# Replacements in an antibody Fv against 3-dehydroquinate dehydratase

The target is bacterial 3-dehydroquinate dehydratase: MKKIAILNGPNLDRLGKREPEIYGHTTLADLEASLRAEFASTAELDFFQSNHEGALIDKIAVLADAKFDGIVINGAALTHTSVALRDALAGAHLPTVEVHISNIYKREEFRHTSLTAPIALAVISGLGLEGYFAAIRFLLKR

The starting Fv, with its heavy (H:) and light (L:) chains each numbered sequentially: VH: QVQLVQSGAEVKKPGASVKVSCKAFGYTFTNTETHWVRQAPGQGLEWVGWINMFLPVARYAQKFQGRVTMTRDTSISTAYMELSRLRSDDTAVYYCARLSLDLGGGLGSWGQGTMVTVSS VL: DIQMTQSPSSVSASVGDRVTIACQASQYVDKYLNWYQQRPGKAPQLLIYAATSLQSGVPSRFSGSGSGTDFTLTINSLQPEDFATYYCQQSDSGYSTFGGGTKLEIK

In silico complex, binder last:
């Protein structure tokens, strides 16, 4: 089975509590359970969330050394600010899909630029949690 | 822009179950929640619970734990609420409502309501 | 379990009046509070979400304020169509509760 990592950046551990009027009430744990159930026979999924830039960078290095088949990443705020995260993804040389739950282009101007998008194969924005499923399916069909 | 159409009125005896449907027409996001809210005659609104229309995730008010089950069929854009072991105080209009994640928050689209009468 | 207390339970007012309706949560709910209008025999309609944000199509005479535990709906210059029942709803932590409602009647 292909090994796919799902990485979530800062504050996504608060999904389902913060800003439910934007994101609804489904938690990150709910999402993980649903993804495992959907892909149980087709992928080995590894989940990681951190509020810390360096922890995400270290995790990406581990995934590269373990020769994972792909990364799905929601960098959250780090999407817009972290050259370090971008460089880590680029250096890992793993197929990567960037995901955003909300449509970031309907939000504040500072969210309209992604520093990590140029290293990704695709960007999925504004499809809610469905974006995670679509990203994994894409990586599995490669 | 979403229109929610609910199933028709039901009359039930105490101890029975009722299953109410809520079908969405027009633009539909599967990544949203369908909430169920009831209103007994002459009373206020009471939240029953929600179901995520994409993931198999639901939450129920404590009062209804063990008696309510919410399901959905995404192929026909329909949510369901089943309430079992009915009592006379379950007599109410049952509304479905959708959480809009696109242009607003809160429960922006409401069904017309389904009257459920539990006769003593 | 978060209790929502609305006051007053009813209010009589005239067209053109300014009315305020209060809603108090038993616990901190941040800004995750919504306001609904319900006319007799009709489903509720969303007016305000996230305490202060006006739903599309709602007249600007409606406004919401507050955060935490204390919230207010204000209706400036009442119109004939504003005579209805109003409900607050908290949606913090994935569980929801409604206030008891406030009936706004014509004087």
């Amino acid at each position: 089975m292909k090994k796919i990592a799902i990485l979530n950046g800062p504050n996504l551990d608060r999904l389902g509590k913060r800003e439910p009027e934007i994101y609804g009430h489904t938690t990150l744990a709910d999402l993980e359970a649903s993804l495992r159930a959907e892909f149980a026979s087709t992928a080995e999924l590894d989940f990681f969330q951190s509020n810390h830039e360096g922890a995400l960078i270290d995790k990406i290095a581990v995934l590269a050394d373990a020769k994972f088949d792909g990364i799905v990443i929601n960098g959250a705020a780090l999407t817009h600010t972290s050259v370090a995260l971008r460089d880590a993804l680029a250096g890992a040389h793993l197929p990567t899909v960037e995901v955003h739950i909300s449509n970031i282009y309907k939000r504040e101007e500072f969210r309209h630029t992604s520093l990590t998008a140029p290293i990704a194969l695709a960007v999925i924005s504004g499809l809610g949690l469905e974006g995670y499923f679509a990203a994994i399916r894409f990586l599995l069909k490669r | 822009q979403v229109q929610l159409v609910q199933s028709g009125a039901e009359v039930k005896k105490p101890g029975a179950s009722v299953k109410v449907s809520c079908k969405a027409f027009g633009y539909t996001f599967t990544n949203t929640e369908t909430h169920w809210v009831r209103q007994a005659p002459g009373q206020g609104l009471e939240w029953v619970g929600w179901i995520n229309m994409f993931l198999p995730v639901a939450r129920y008010a404590q009062k209804f734990q063990g008696r309510v089950t919410m399901t959905r069929d995404t192929s026909i854009s329909t949510a369901y609420m089943e309430l079992s072991r009915l009592r006379s105080d379950d007599t109410a209009v049952y509304y479905c409502a959708r959480l809009s994640l696109d242009l607003g928050g809160g429960l922006g689209s409401w069904g017309q309501g389904t009257m459920v009468t539990v006769s003593s | 379990d978060i209790q929502m207390t609305q006051s007053p339970s009813s209010v009589s007012a005239s067209v053109g009046d300014r009315v305020t309706i209060a809603c108090q949560a038993s616990q901190y709910v941040d800004k995750y509070l919504n306001w609904y209008q319900q006319r007799p025999g009709k489903a509720p309609q969303l007016l305000i979400y996230a305490a202060t944000s006006l739903q599309s199509g709602v007249p600007s005479r409606f406004s919401g304020s507050g955060s935490g535990t204390d919230f207010t709906l204000t209706i400036n210059s009442l119109q004939p169509e504003d005579f209805a029942t109003y409900y607050c709803q908290q949606s913090d932590s994935g569980y929801s509760t409604f206030g008891g409602g406030t009936k706004l009647e014509i004087k």

All structures and outcomes here are predictions, with no measured affinities behind them.

## H:F54R

What happens when arginine replaces H:F54, a CDR-H2 residue resting against target E130 and F133?

Predicted binding is weaker than for the parent, the best design so far, which changes only when a candidate outranks it. No reliable pose emerges, but any attraction to E130 may fail to repay the lost ring packing.

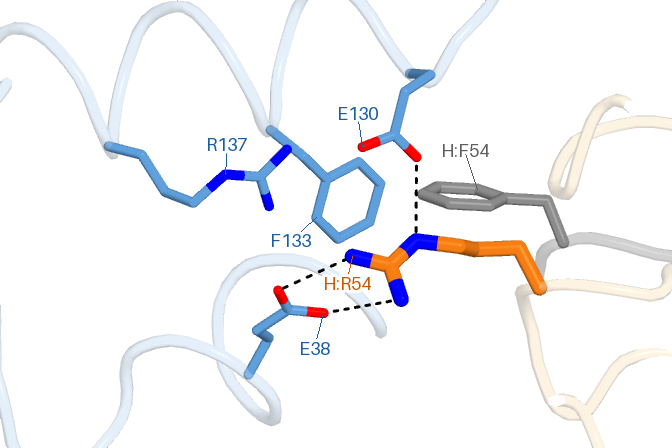
H:F54R near target E130 and F133, with the old side chain gray, the new one orange and target residues blue. Throughout, dashed lines are the polar contacts of just the one model drawn; some don't hold up in repeat predictions, and the text doesn't count them.

## H:N52D and L:K31H

H:N52 in CDR-H2 hydrogen-bonds to target T26, while L:K31 in CDR-L1 grazes target E21. How do aspartate and histidine fare in their places?

The candidate ranks lower, and its contacts are uncertain. Both replacements shift the binder toward negative charge, which may suit this acidic site poorly.

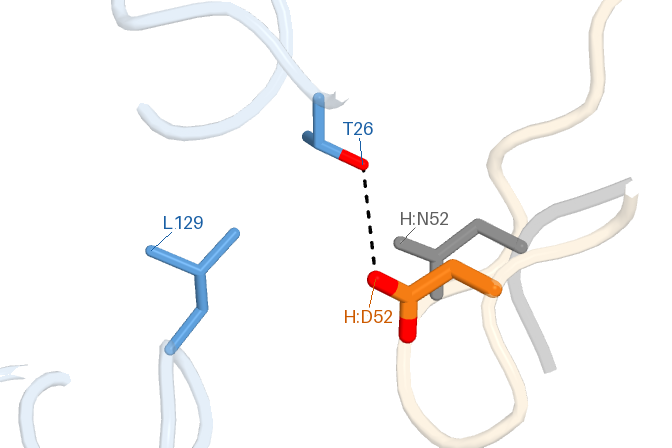
H:N52D with target T26 and L129.

## H:L99I

Does it matter if H:L99, which brushes target P20 and G24 from CDR-H3, becomes isoleucine?

The replacement is predicted to weaken binding. Branching nearer the backbone could disturb the loop, though there is no dependable pose to show it.

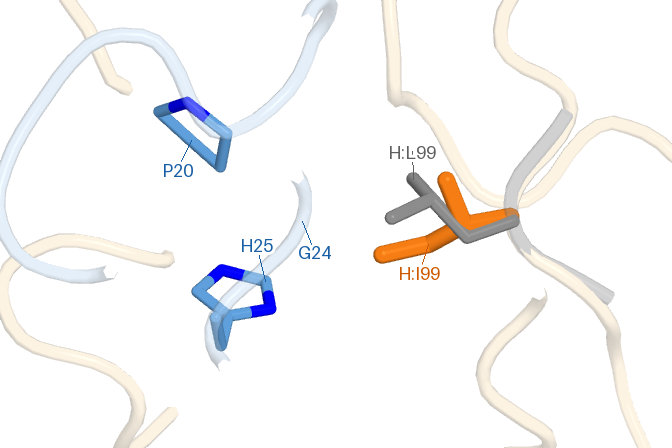
H:L99I with target P20, G24 and H25.

## H:P56T and L:S93K

H:P56 in CDR-H2 just reaches target S34, and L:S93 in CDR-L3 has no lasting target contact. What do threonine and lysine do here?

Predicted binding is weaker. The binder cannot be placed with confidence, and the sparse original contacts do not explain the loss.

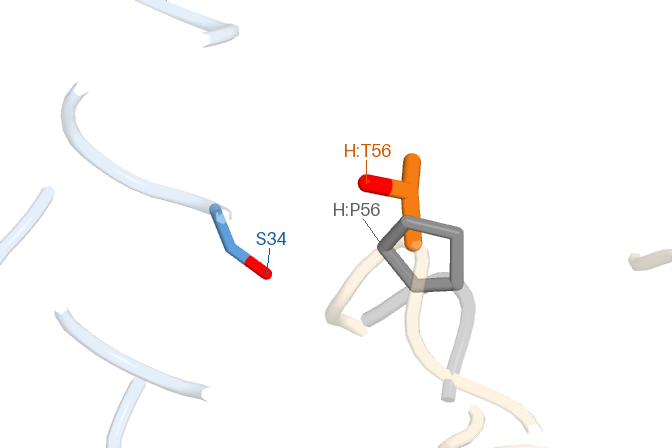
H:P56T beside target S34.

## H:D102T and L:A50E

H:D102 in CDR-H3 lightly touches target K106, and L:A50 in CDR-L2 sits against target E21. What if they become threonine and glutamate?

This pair ranks lower. Its geometry is unresolved, but repulsion between L:E50 and target E21 is plausible, as is a lost attraction to K106.

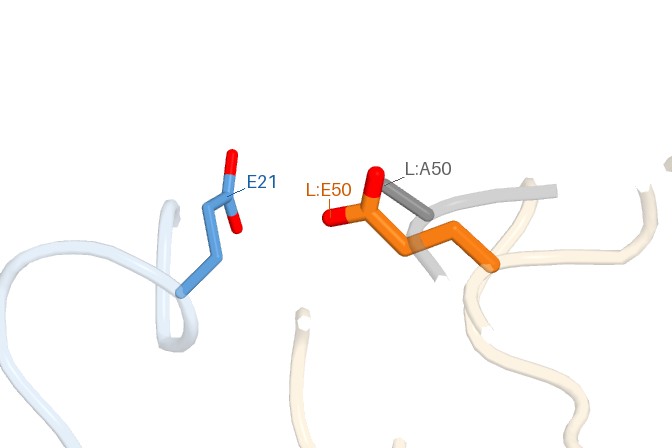
L:A50E beside target E21.

## H:L55H

H:L55 in CDR-H2 nestles against target L31, S34 and F133. How does histidine compare?

Predicted binding is far weaker, with no trustworthy pose. A polar ring probably matches this largely hydrophobic patch less well than leucine does.

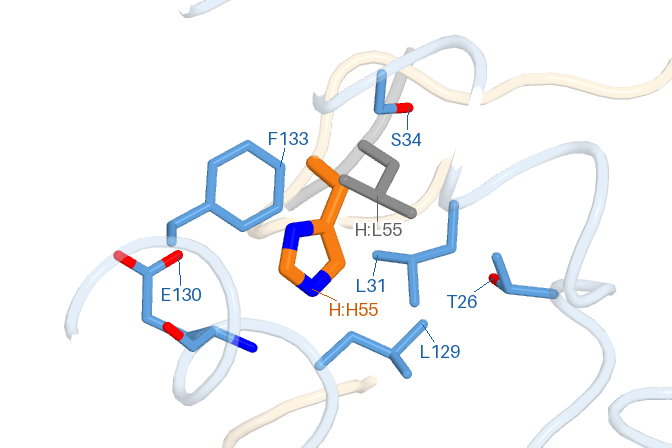
H:L55H among target L31, S34, L129 and F133.

## H:E33T and H:L55Q

H:E33 in CDR-H1 lies against target G24 and H25, hydrogen-bonding to the histidine's backbone and side chain. What follows if it becomes threonine while H:L55, on its hydrophobic patch, becomes glutamine?

The candidate ranks far lower, and its contacts cannot be assigned. Threonine may be too short to keep the H25 bonds, and glutamine again makes H:55 polar. Either could be responsible.

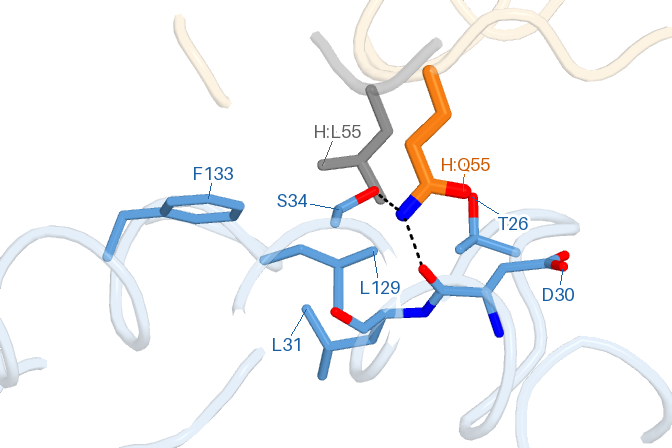
H:L55Q among target L31, S34, L129 and F133.

## H:F54Q and H:S100F

What about glutamine for H:F54, which contacts target E130 and F133, together with phenylalanine for H:S100, which skims target E21 from CDR-H3?

Predicted binding is about the same, so the parent stays. H:Q54 keeps contact with E130 and hydrogen-bonds to the backbone of target L127 and L129, while H:F100 finds no steady partner. L:K31 gains a salt bridge to target E21 and L:S93 a backbone hydrogen bond to target H25, but H:E33 leaves target G24. The polar gains may offset the lost packing.

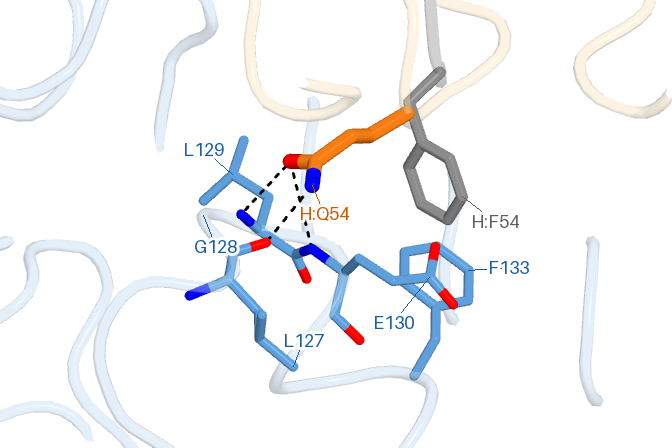
H:F54Q with target L127, L129, E130 and F133.

## H:V57Y

H:V57 in CDR-H2 leans on target D30. What is the effect of tyrosine there?

It is predicted to weaken binding greatly. No clear pose results, but the large ring may crowd the site, where H:R59 also forms a salt bridge with D30.

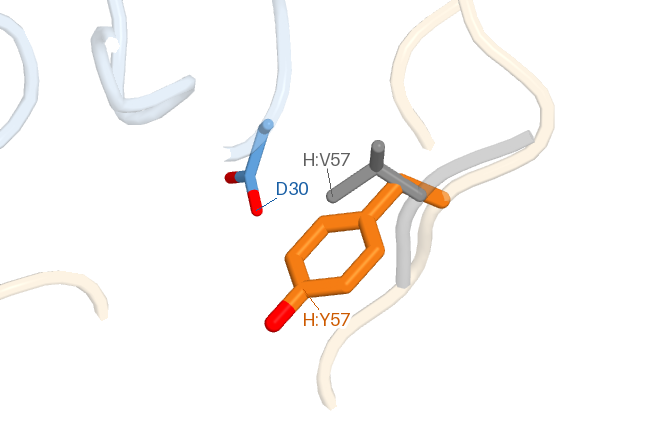
H:V57Y beside target D30.

## H:G105A

H:G105 in CDR-H3 makes only glancing contact with target E21. What does alanine's extra methyl group do?

Predicted binding is stronger, and this candidate becomes the parent. H:A105 rests on target P20. Target E21 gains packing from H:L101, a salt bridge from L:K31 and a hydrogen bond from L:Y32. In exchange, L:Y32 releases target E19 and H:E33 loses target G24. The methyl probably fills a small gap and steadies the loop.

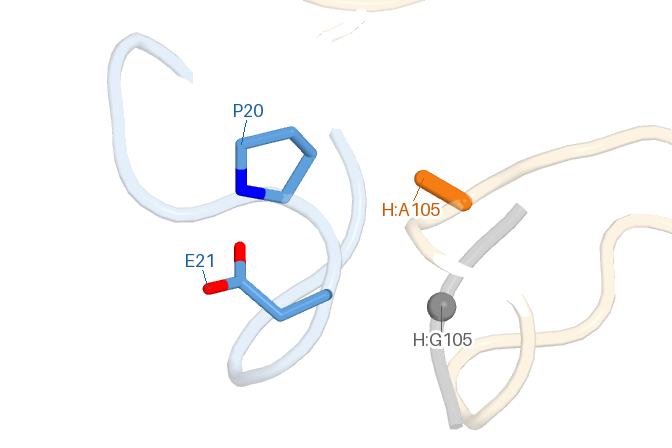
H:G105A with target P20 and E21.

## H:A105V and L:S91M

H:A105 now touches target P20, and L:S91 in CDR-L3 makes a backbone hydrogen bond to target H25. How do the larger valine and methionine fare?

They rank lower than the parent. H:V105 reaches both P20 and E21, and L:M91 keeps its bond, but the parent's backbone bond from L:S93 to H25 disappears. Bulk at either position may nudge CDR-L3 out of place.

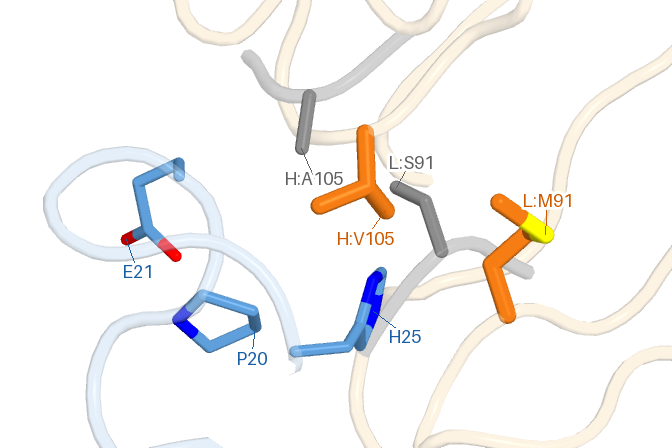
H:A105V and L:S91M with target P20, E21 and H25.

## H:P56G and L:G94A

In the parent, H:P56 has no steady target contact, and L:G94 in CDR-L3 hardly reaches target H25. What if they become glycine and alanine?

The pair ranks higher and is carried forward. L:A94 settles against H25 and H:N31 against target G128, while H:G56 stays unengaged. The added methyl, a more flexible CDR-H2 or both may account for the gain.

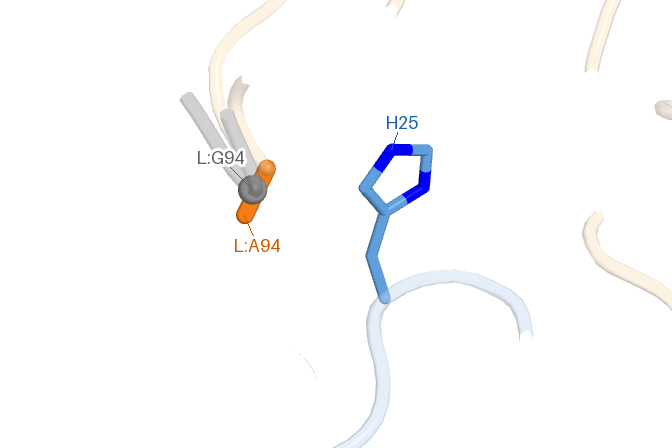
L:G94A beside target H25.

## H:A105G and L:A94S

H:A105 and L:A94 lie against target P20 and H25, respectively. What happens when the first returns to glycine and the second becomes serine?

Predicted binding is far weaker. H:G105 only grazes target P20 and E21, as L:S94 does target G16 and H25. E21 loses its H:L101 packing and L:Y32 hydrogen bond, and H25 its L:S93 bond. One or both alanines thus seem to support their neighbours' contacts.

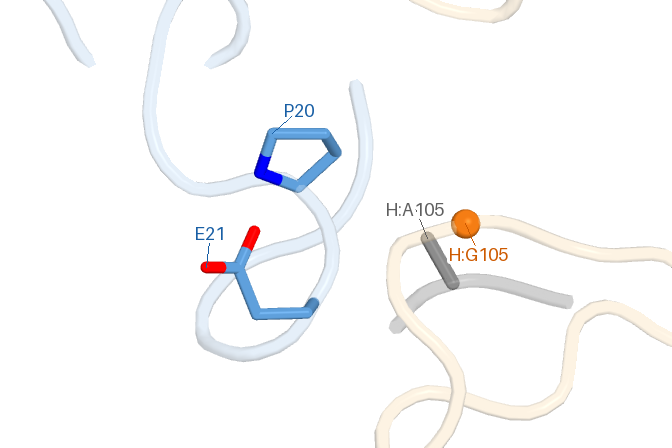
H:A105G with target P20 and E21.

## L:T52S and L:D92L

L:T52 in CDR-L2 makes no lasting target contact, while L:D92 in CDR-L3 brushes target P20 and H25. How do serine and leucine compare?

Together they are predicted to strengthen binding, and both join the parent. L:L92 packs against P20, whose nonpolar ring should suit leucine better than aspartate. L:S52 gains no contact, so leucine is the likelier cause, though neither is tested alone.

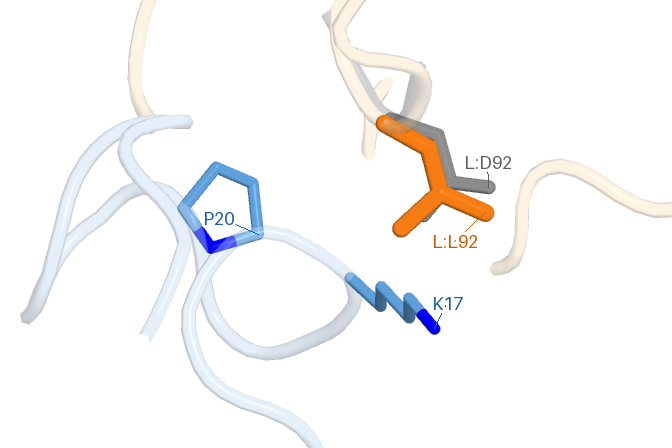
L:D92L with target K17 and P20.

## H:L101G and L:A94S

H:L101 in CDR-H3 rests on target E21, and L:A94 on target H25. What do glycine and serine do in their places?

The candidate ranks far lower. L:S94 still lies against H25, but H:G101 loses steady contact and H:A105 leaves target P20. H:D102 gains a salt bridge to target K106, and L:Y32 touches target E19 again. The pattern suggests that CDR-H3 shifts without its leucine, although serine may share the blame.

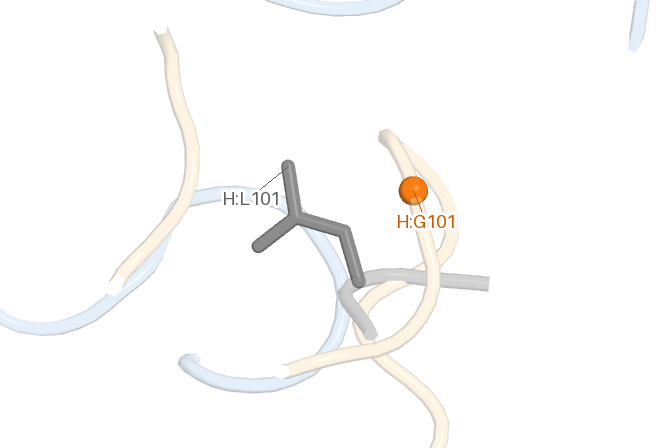
H:L101G, with the old binder laid onto the new pose and no target residue close enough to draw.

## L:Y32K and L:L92N

L:Y32 in CDR-L1 covers target P20 and E21 and hydrogen-bonds to E21, while L:L92 also touches P20. What if they become lysine and asparagine?

Predicted binding is weaker, so the parent stands. L:K32 keeps contact with P20 and forms a salt bridge with E21, but L:N92 leaves P20 and merely skims target H25. The charge pair apparently cannot make up for the lost packing.

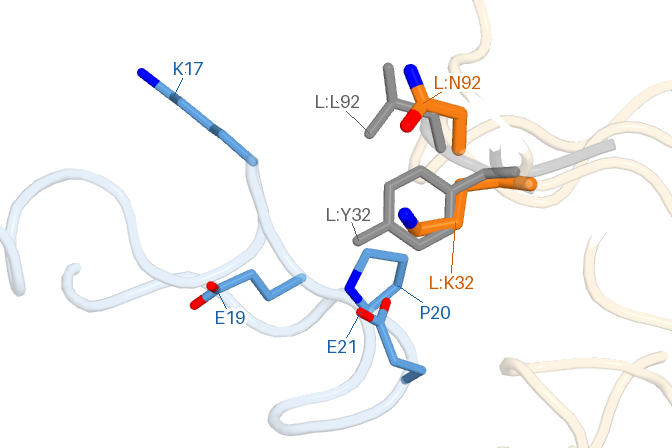
L:Y32K and L:L92N with target K17, E19, P20 and E21.

## What the predictions favor

The best design carries H:P56G, H:G105A, L:T52S, L:D92L and L:G94A. It ranks far higher than the start, and its interface is modelled with confidence.

Its sequence is: VH: QVQLVQSGAEVKKPGASVKVSCKAFGYTFTNTETHWVRQAPGQGLEWVGWINMFLGVARYAQKFQGRVTMTRDTSISTAYMELSRLRSDDTAVYYCARLSLDLGAGLGSWGQGTMVTVSS VL: DIQMTQSPSSVSASVGDRVTIACQASQYVDKYLNWYQQRPGKAPQLLIYAASSLQSGVPSRFSGSGSGTDFTLTINSLQPEDFATYYCQQSLSAYSTFGGGTKLEIK

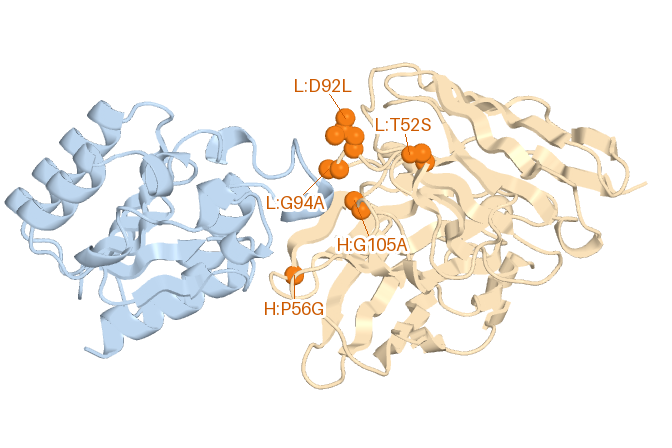
The final complex, with the target pale blue, the binder pale orange and side chains that differ from the start as orange spheres.

The predictions favor close nonpolar packing around target P20 and E21: a small alanine at H:105, leucines at H:101 and L:92, and a tyrosine at L:32 that also hydrogen-bonds. Target H25 is held by packing from H:W50 and L:A94, hydrogen bonds from H:E33, and backbone bonds from L:S91 and L:S93. Several of these preferences rest on paired replacements.

In CDR-H2, they favor a hydrophobic leucine at H:55, which ends up against target T26, L129 and F133, and a compact valine at H:57. H:N52 and H:R59 supply polar partners for target T26 and D30. Phenylalanine suits H:54, where glutamine may also serve.

They disfavor polar residues at H:55, arginine at H:54, a bulky ring at H:57 and, less certainly, added negative charge near target E21 or serine at L:94. Above all, they argue against stripping the packing side chains from CDR-H3, even when a new salt bridge appears in exchange.